# Mutating a nanobody against an archaeal DUF4145 protein

The starting design was a 122-residue nanobody that lay across helices and a loop of its target, a DUF4145 domain-containing protein from Archaea. Every structure and outcome here was predicted, and none came from a binding measurement.

Target sequence: MMHQVLVDIQQALKEIQALPKGNIADFKRQKQEGARLKLKGAIQQLLEEAKNTDAYPLAQKLSVAKPEEMRLYLEKLANIAVDEEKNTNVRMPKLPSDVKDDITADLNEIQNCMKAGCYRSAVILCGRIMETALHRKYYDATGQDLLEKAPGTGLGNLIAKLSEKGVKLDPGLPNQIHLINQVRVFSVHTKKEPFSPSKNQAEAIVLYTIDILEKLFK

Starting nanobody: QVQLQESGGGLVQAGGSLRLSCAKSGRTSRIRVTGWFRQAPGKEREFVAAIMLNLGITNYADSVKGRFTILRDKGMNTAYLQMNSLEPEDTAVYYCAAGRFTLDSPENADFWGQGTQVTVSS

Modelled complex:
Amino acid sequence: MMHQVLVDIQQALKEIQALPKGNIADFKRQKQEGARLKLKGAIQQLLEEAKNTDAYPLAQKLSVAKPEEMRLYLEKLANIAVDEEKNTNVRMPKLPSDVKDDITADLNEIQNCMKAGCYRSAVILCGRIMETALHRKYYDATGQDLLEKAPGTGLGNLIAKLSEKGVKLDPGLPNQIHLINQVRVFSVHTKKEPFSPSKNQAEAIVLYTIDILEKLFK
Amino acid sequence: QVQLQESGGGLVQAGGSLRLSCAKSGRTSRIRVTGWFRQAPGKEREFVAAIMLNLGITNYADSVKGRFTILRDKGMNTAYLQMNSLEPEDTAVYYCAAGRFTLDSPENADFWGQGTQVTVSS
């Protein structure tokens, strides 16, 4: 991981710059040469891990920097690594405790899918989140667990069943849920040619999913 | 209702770095995406970067990929644009934008900041 590689670089740099007391022999030269090899190897690993990331230009600058300049680049790279970790944390909407773990797991998986370019999988998971959320909303309204009473009820039927029980969804919410369901169905059931949503299409569906969760479980 | 306040702009030499900040205040609960656009003299406002606040998913204009990083803070009230390896062509007024939709074009933004000048000298 890039964070550990940065730590390794910092440690190797410290070893190069340390002044051992009372050491005048070739042992000091060999120890410094070992630390320089560790530094070179860690920088090469940093370049490989940073390739195709936003950190790569700074990693390249570090790789050719003089030792006295490296600390500045290391500080900037460490800030990017910490900030990237902050971006990877999913920020959860308020969820009922009994579905929170399942929906959290699905949202974390969606995040991983979006980062890896697996947009079809992200959209399918959005559909699963909607089924979980609507079943839970139906249980709130009726006391009945539709997964036990009517397994295989799809998103379209869930919306209809909620309406039959007088559950009012915010205006526009049923249309957003139907859009998610249509994209999921095309992603799973198309025989002739697989539907592969673009990044932008998947992002739109993810945004709808989060908005619906927040509106359902205020 | 929603106010966006940019900071961190200024003058920098080519190859240098700046970090822009965008603080959001007011009724921000409906904001799902925060991003940055820029406008150079005589040009139209163009997309730079955007981040989905809940999932941290980012998008970048091709011209800034690998050099700029958009980030959010823990509370999602502040977004940052870390700009590295700056070039004279990056000189522009940078605008923070926020909205409910993907910010790939200016018409999708619901709210705008006042802008902050970034000048990159040779």

Residues are numbered sequentially along each chain, not by an antibody scheme. The binder's CDR2 made much of the interface: M52, L55 and I57 rested on a largely hydrophobic target surface including I110, M114, L207 and I210, while N54 paired with the backbone of target R91. In CDR1, R32 formed salt bridges with target D211 and E214. The framework also took part, meeting target D83, N87 and R91.

## Step 1: R to G at position 30, N to L at position 54

This pair ranked worse than the starting design and was dropped. Binder R30 had been near the like-charged target K215, while N54 had hydrogen-bonded to target R91 and touched I210. The variant could not be placed reliably, so contacts did not explain the loss, and neither mutation could be blamed alone.

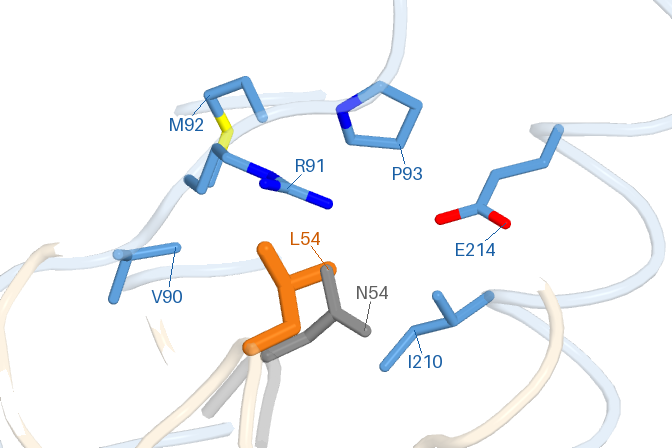
N to L at position 54 near target R91, P93 and I210, with the old side chain gray, the new one orange and target residues blue. In every panel, a dashed line is a polar contact in that particular model; only those that persist from model to model count as bonds in the text.

## Step 2: L to Y at position 55

Predicted affinity fell sharply, and leucine stayed. It had nestled among target I110, Q111 and I210. Tyrosine gave no dependable pose, perhaps because its large, polar-tipped ring did not fit that space.

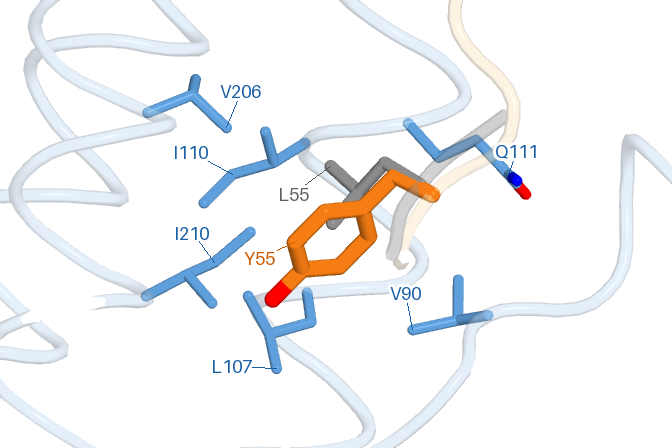
L to Y at position 55, overlaid on the earlier pose beside target I110, Q111 and I210.

## Step 3: T to S at position 58

The mutation was predicted to be harmful and was discarded. Binder T58 had hydrogen-bonded to target K199 through its backbone, which serine could also do, yet the variant's placement was uncertain. Threonine's branched side chain favors extended strands and may have steadied this one.

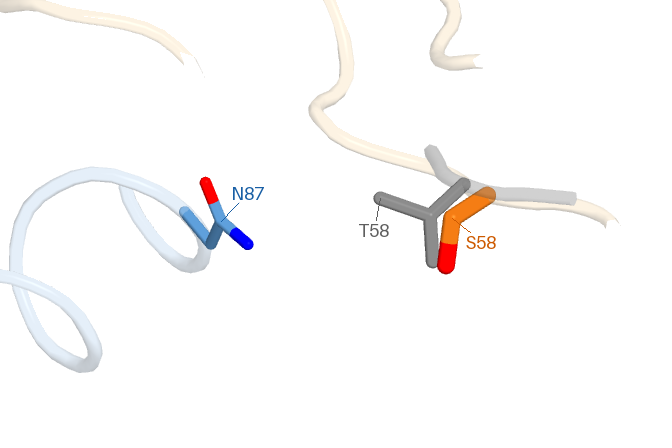
T to S at position 58, with target N87.

## Step 4: R to H at position 32, I to L at position 57

Predicted affinity rose, making this the best design so far. Binder H32 exchanged arginine's salt bridges for packing against target I210, D211 and E214, plus a hydrogen bond to D211. Binder L57 retained the contact with target M114 and also reached K115. Elsewhere, binder F101 settled onto target L207 and D211, while binder T58 lost its backbone bond. Broader packing may have outweighed the lost polar contacts, though the mutations' shares could not be separated.

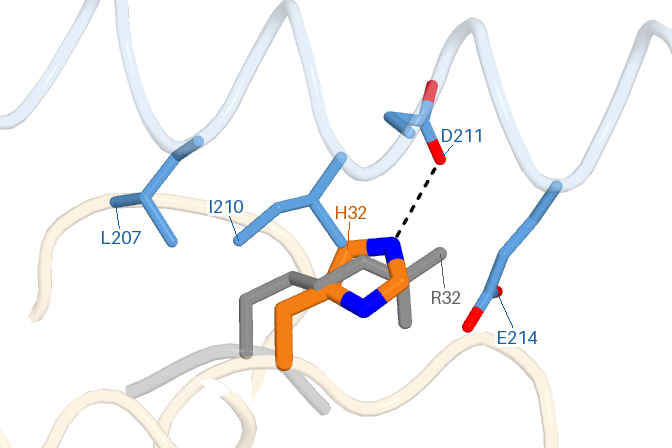
R to H at position 32, with target I210, D211 and E214.

## Step 5: R to W at position 30, L to Q at position 53

The variant ranked far worse and was set aside. Binder R30 had leaned on target K215, and L53 had only grazed target R91. No convincing complex emerged. Tryptophan's bulk or glutamine's polarity might have disturbed the binder's loops.

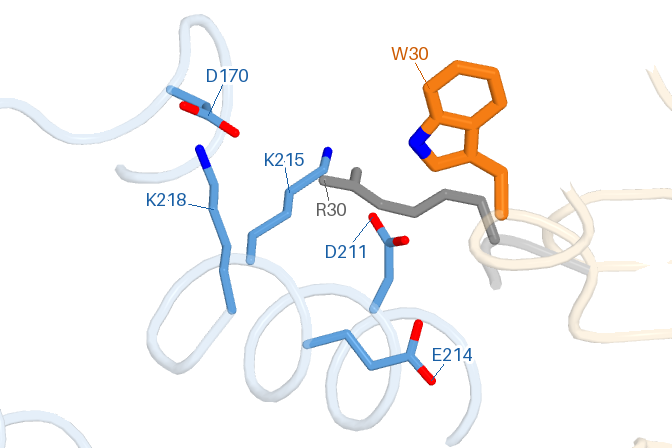
R to W at position 30, overlaid on the earlier pose near target D211, E214 and K215.

## Step 6: N to K at position 54, G to D at position 56

Together these were predicted to be harmful, and neither was kept. Binder K54 preserved the backbone pairing with target R91, adding packing against M92 and P93 and a salt bridge to E214. Binder D56 met target T88, where glycine had brushed N87. However, the pose shifted, and framework residues I70 and L71 lost contacts with target N87 and D83. That disruption may have cost more than the new contacts supplied.

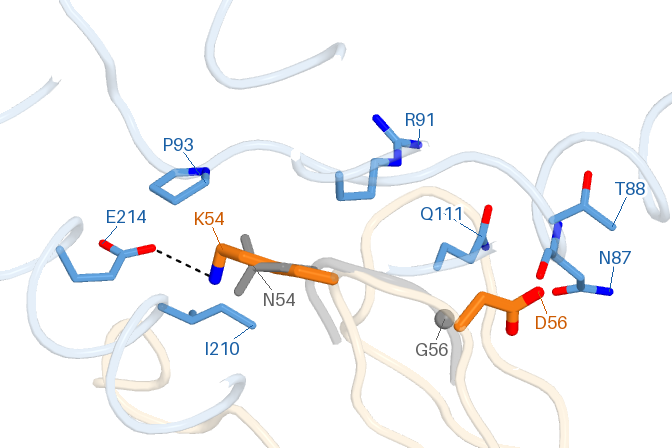
N to K at position 54 and G to D at position 56, with target T88, R91 and E214.

## Step 7: G to E at position 56, L to I at position 57

Predicted affinity fell steeply, so both were rejected. Binder L57 had covered target M114 and K115, while G56 had scarcely met the target; the variant had no reliable pose. Isoleucine had been tolerated in the starting design, making glutamate the likelier cause. Position 56 may need glycine's small size or backbone freedom.

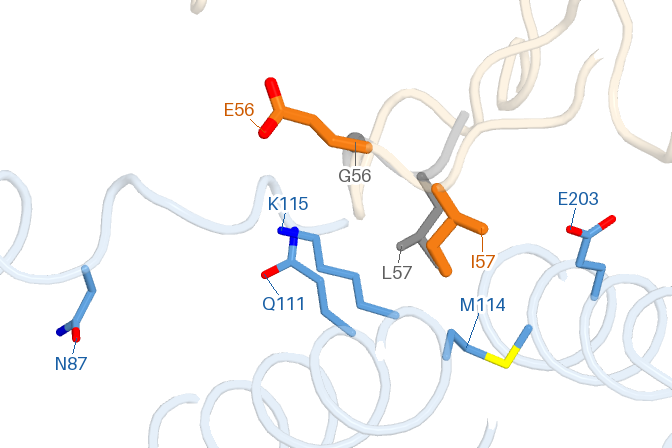
G to E at position 56 and L to I at position 57, with target N87, M114 and K115.

## Step 8: M to I at position 52

This mutation ranked better and was carried forward. Methionine had touched target E203, V206 and L207, whereas isoleucine touched only E203 and L207, so contacts alone did not explain the gain. A stiffer hydrophobic side chain may give up less freedom on binding.

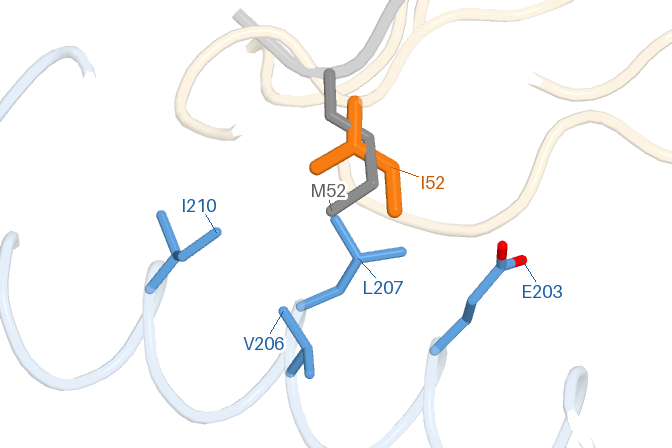
M to I at position 52, with target E203, V206 and L207.

## Step 9: R to G at position 30

Glycine was predicted to be helpful and was kept. By now binder R30 formed a salt bridge with target D211, but still pressed against the positive K215. G30 instead made a backbone hydrogen bond to target E214. That bond and relief from repulsion plausibly repaid the lost bridge. The same mutation had belonged to the losing pair in step 1, showing how little a pair reveals about either member.

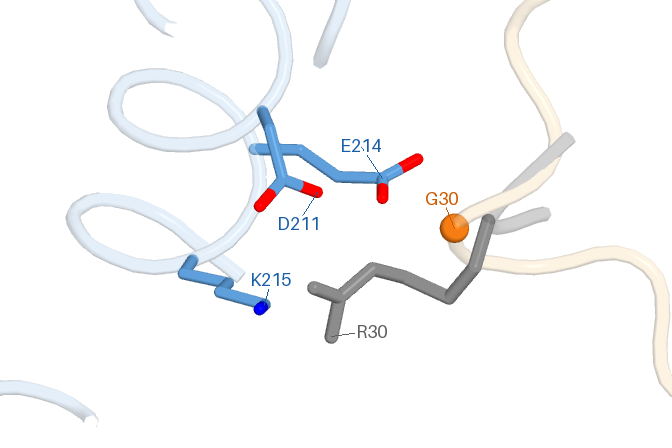
R to G at position 30, with target D211, E214 and K215.

## Step 10: L to V at position 55

Valine ranked far worse and was dropped. In the best design so far, binder L55 reached target V90, L107 and I210. The variant could not be positioned with confidence; valine, though hydrophobic, was probably too short to fill this pocket.

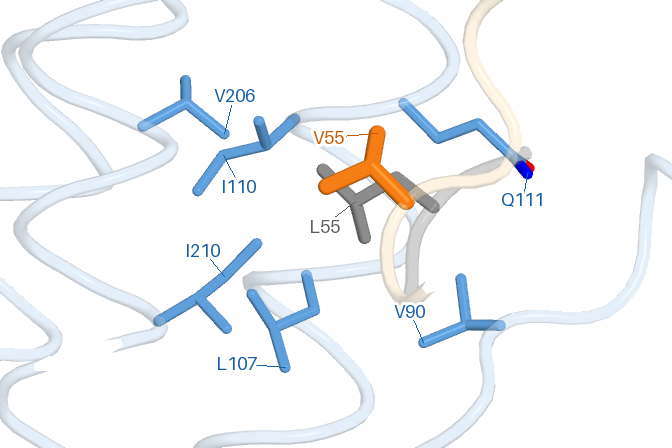
L to V at position 55, overlaid on the earlier pose among target V90, L107 and I210.

## Step 11: N to L at position 54, T to K at position 102

Predicted affinity rose, and both mutations were adopted. Binder L54 gave up asparagine's side-chain hydrogen bond but kept the backbone pairing with target R91, and its packing extended from I210 to R91, M92 and P93. Binder K102 formed a salt bridge with target E203, where threonine had skimmed L207. Binder R100 also gained packing against target D211, although I52 and R72 each gave up a contact. Hydrophobic cover for the target loop, charge pairing, or both could explain the improvement.

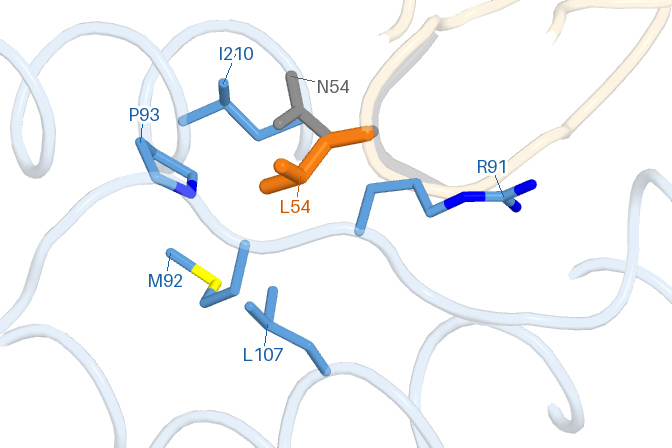
N to L at position 54, with target R91, M92, P93 and I210.

## Step 12: L to G at position 57, N to Y at position 59

This pair was predicted to be very harmful and was discarded. Binder L57 had lain against target Q111, M114 and K115, and N59 had hydrogen-bonded to target K199 and E203. No trustworthy pose remained. Glycine presumably removed the packing, and tyrosine may have been too large to reproduce the bonds.

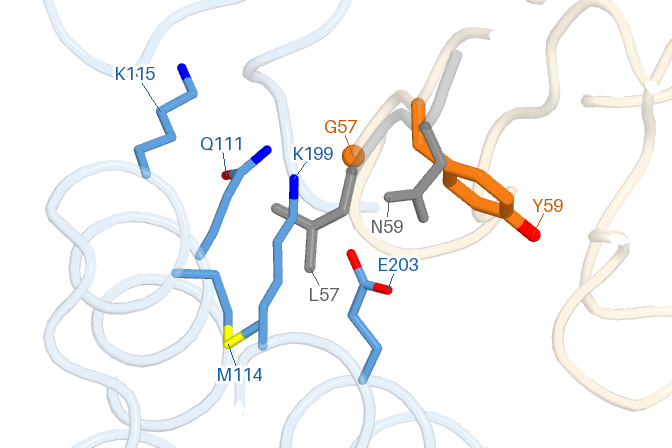
L to G at position 57 and N to Y at position 59, with target M114, K199 and E203.

## Step 13: I to D at position 51, F to R at position 101

A large fall in predicted affinity ruled this variant out. Binder F101 had covered target L207, Y208 and D211, while I51 had hardly reached target N87. The new arrangement was uncertain. Losing the aromatic ring may have mattered, as may putting a charge at position 51, which usually faces a nanobody's core.

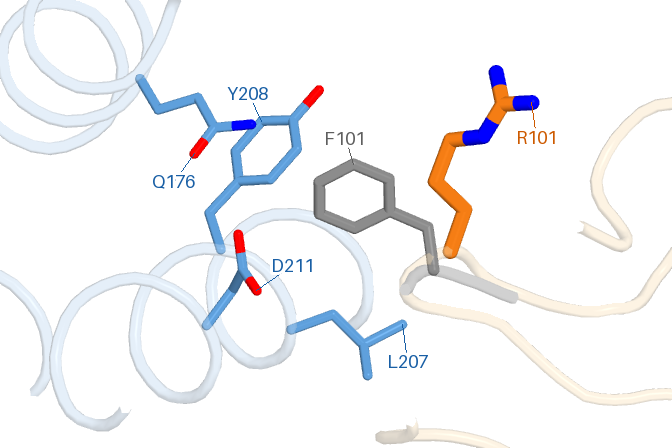
F to R at position 101, with target L207, Y208 and D211.

## Step 14: L to I at position 55

Isoleucine ranked worse, so leucine remained. The backbone bond to target Q111 and packing against L107 survived, but contacts with V90 and I210 disappeared. Binder L54 also lost its backbone pairing with target R91. Despite some new contacts elsewhere, moving the side chain's branch point apparently spoiled the fit.

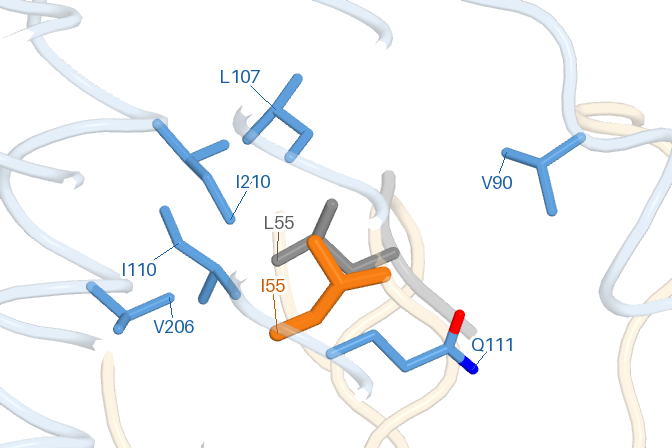
L to I at position 55, with target V90, L107 and I210.

## Step 15: V to S at position 33, F to K at position 101

Predicted affinity fell, and the pair was not retained. Binder V33 and F101 had both rested on target L207, with F101 also reaching Y208 and D211. Serine and lysine made only glancing contact with L207, suggesting that this patch preferred hydrophobic partners.

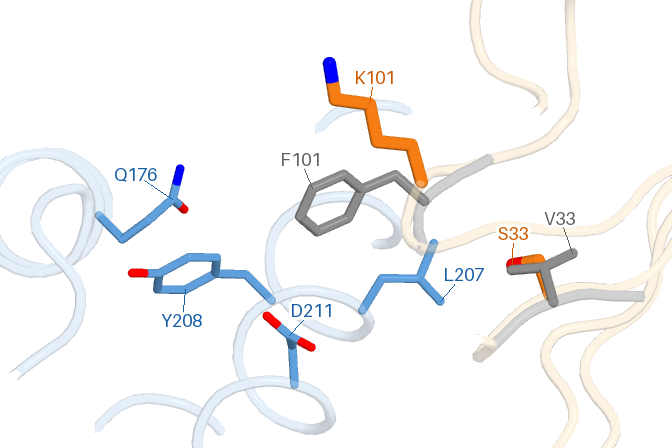
V to S at position 33 and F to K at position 101, with target L207, Y208 and D211.

## Step 16: L to F at position 55, R to Y at position 100

These mutations ranked far worse and were abandoned. Binder L55 had occupied its pocket, and R100 had formed a salt bridge with target D211. The variant lacked a credible pose. Crowding by a ring would agree with step 2, but the lost charge could also have contributed.

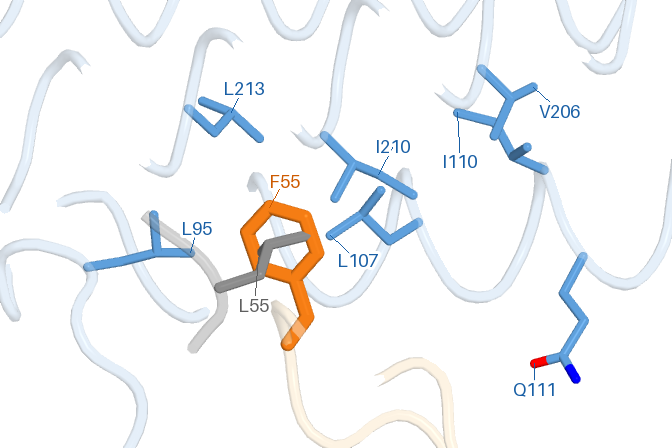
L to F at position 55, with target L107, I110 and I210.

## Step 17: H to Y at position 32, L to W at position 54

The combination was predicted to be strongly harmful and was not kept. Binder Y32 retained histidine's contacts and added a hydrogen bond to target E214, while W54 exchanged target M92 for L213. However, binder L55 moved from target V90 and L107 toward I110 and Q111, and binder F101 lost target L207. The larger rings seemed to gain local contacts by displacing important neighbors.

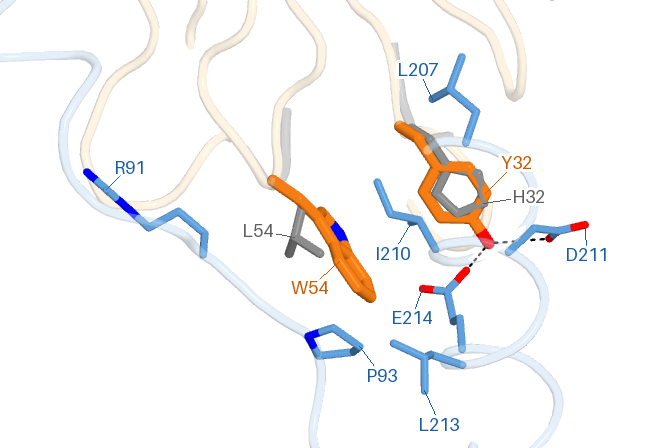
H to Y at position 32 and L to W at position 54, with target R91, L213 and E214.

## The best design overall

The design from step 11 ranked far better than the start. It carried G30, H32, I52, L54, L57 and K102, and its interface was predicted with confidence.

Final sequence: QVQLQESGGGLVQAGGSLRLSCAKSGRTSGIHVTGWFRQAPGKEREFVAAIILLLGLTNYADSVKGRFTILRDKGMNTAYLQMNSLEPEDTAVYYCAAGRFKLDSPENADFWGQGTQVTVSS

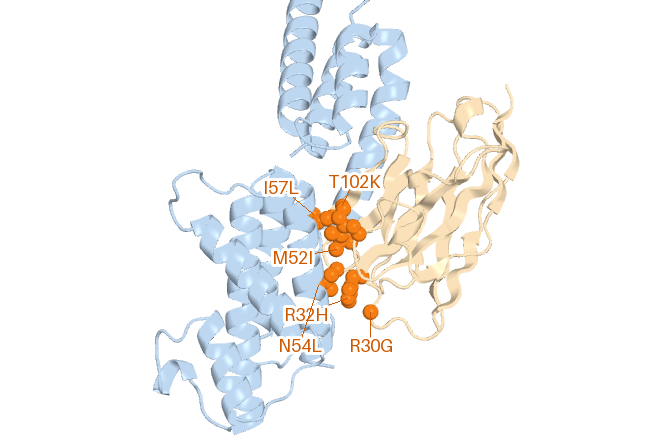
The whole final complex, with the target pale blue, the binder pale orange and side chains that differ from the start as orange spheres.

## What this target wants from a binder

The predictions favored a closely fitted, hydrophobic CDR2. Binder position 55 gave the clearest lesson: leucine, lodged among target V90, L107 and I210, outranked smaller, aromatic and differently branched replacements. Around it, the favored design had isoleucine at 52 against target L207, leucine at 54 along target R91 to P93, and leucine at 57 over target M114 and K115. Binder V33 and F101 completed the hydrophobic cover of target L207.

The target's acidic E203, D211 and E214 were best met by positive or hydrogen-bonding partners: binder H32, N59, R100, K102 and the backbone of G30. The framework supplied further contacts from target D83 to R91.

The predictions argued against replacing binder L55 or T58, and against arginine at 30 beside target K215. Less certainly, because these mutations came in pairs, they disfavored acidic residues at binder positions 51 and 56, charged residues at 101, glycine at 57, and bulky rings at 32 and 54 together.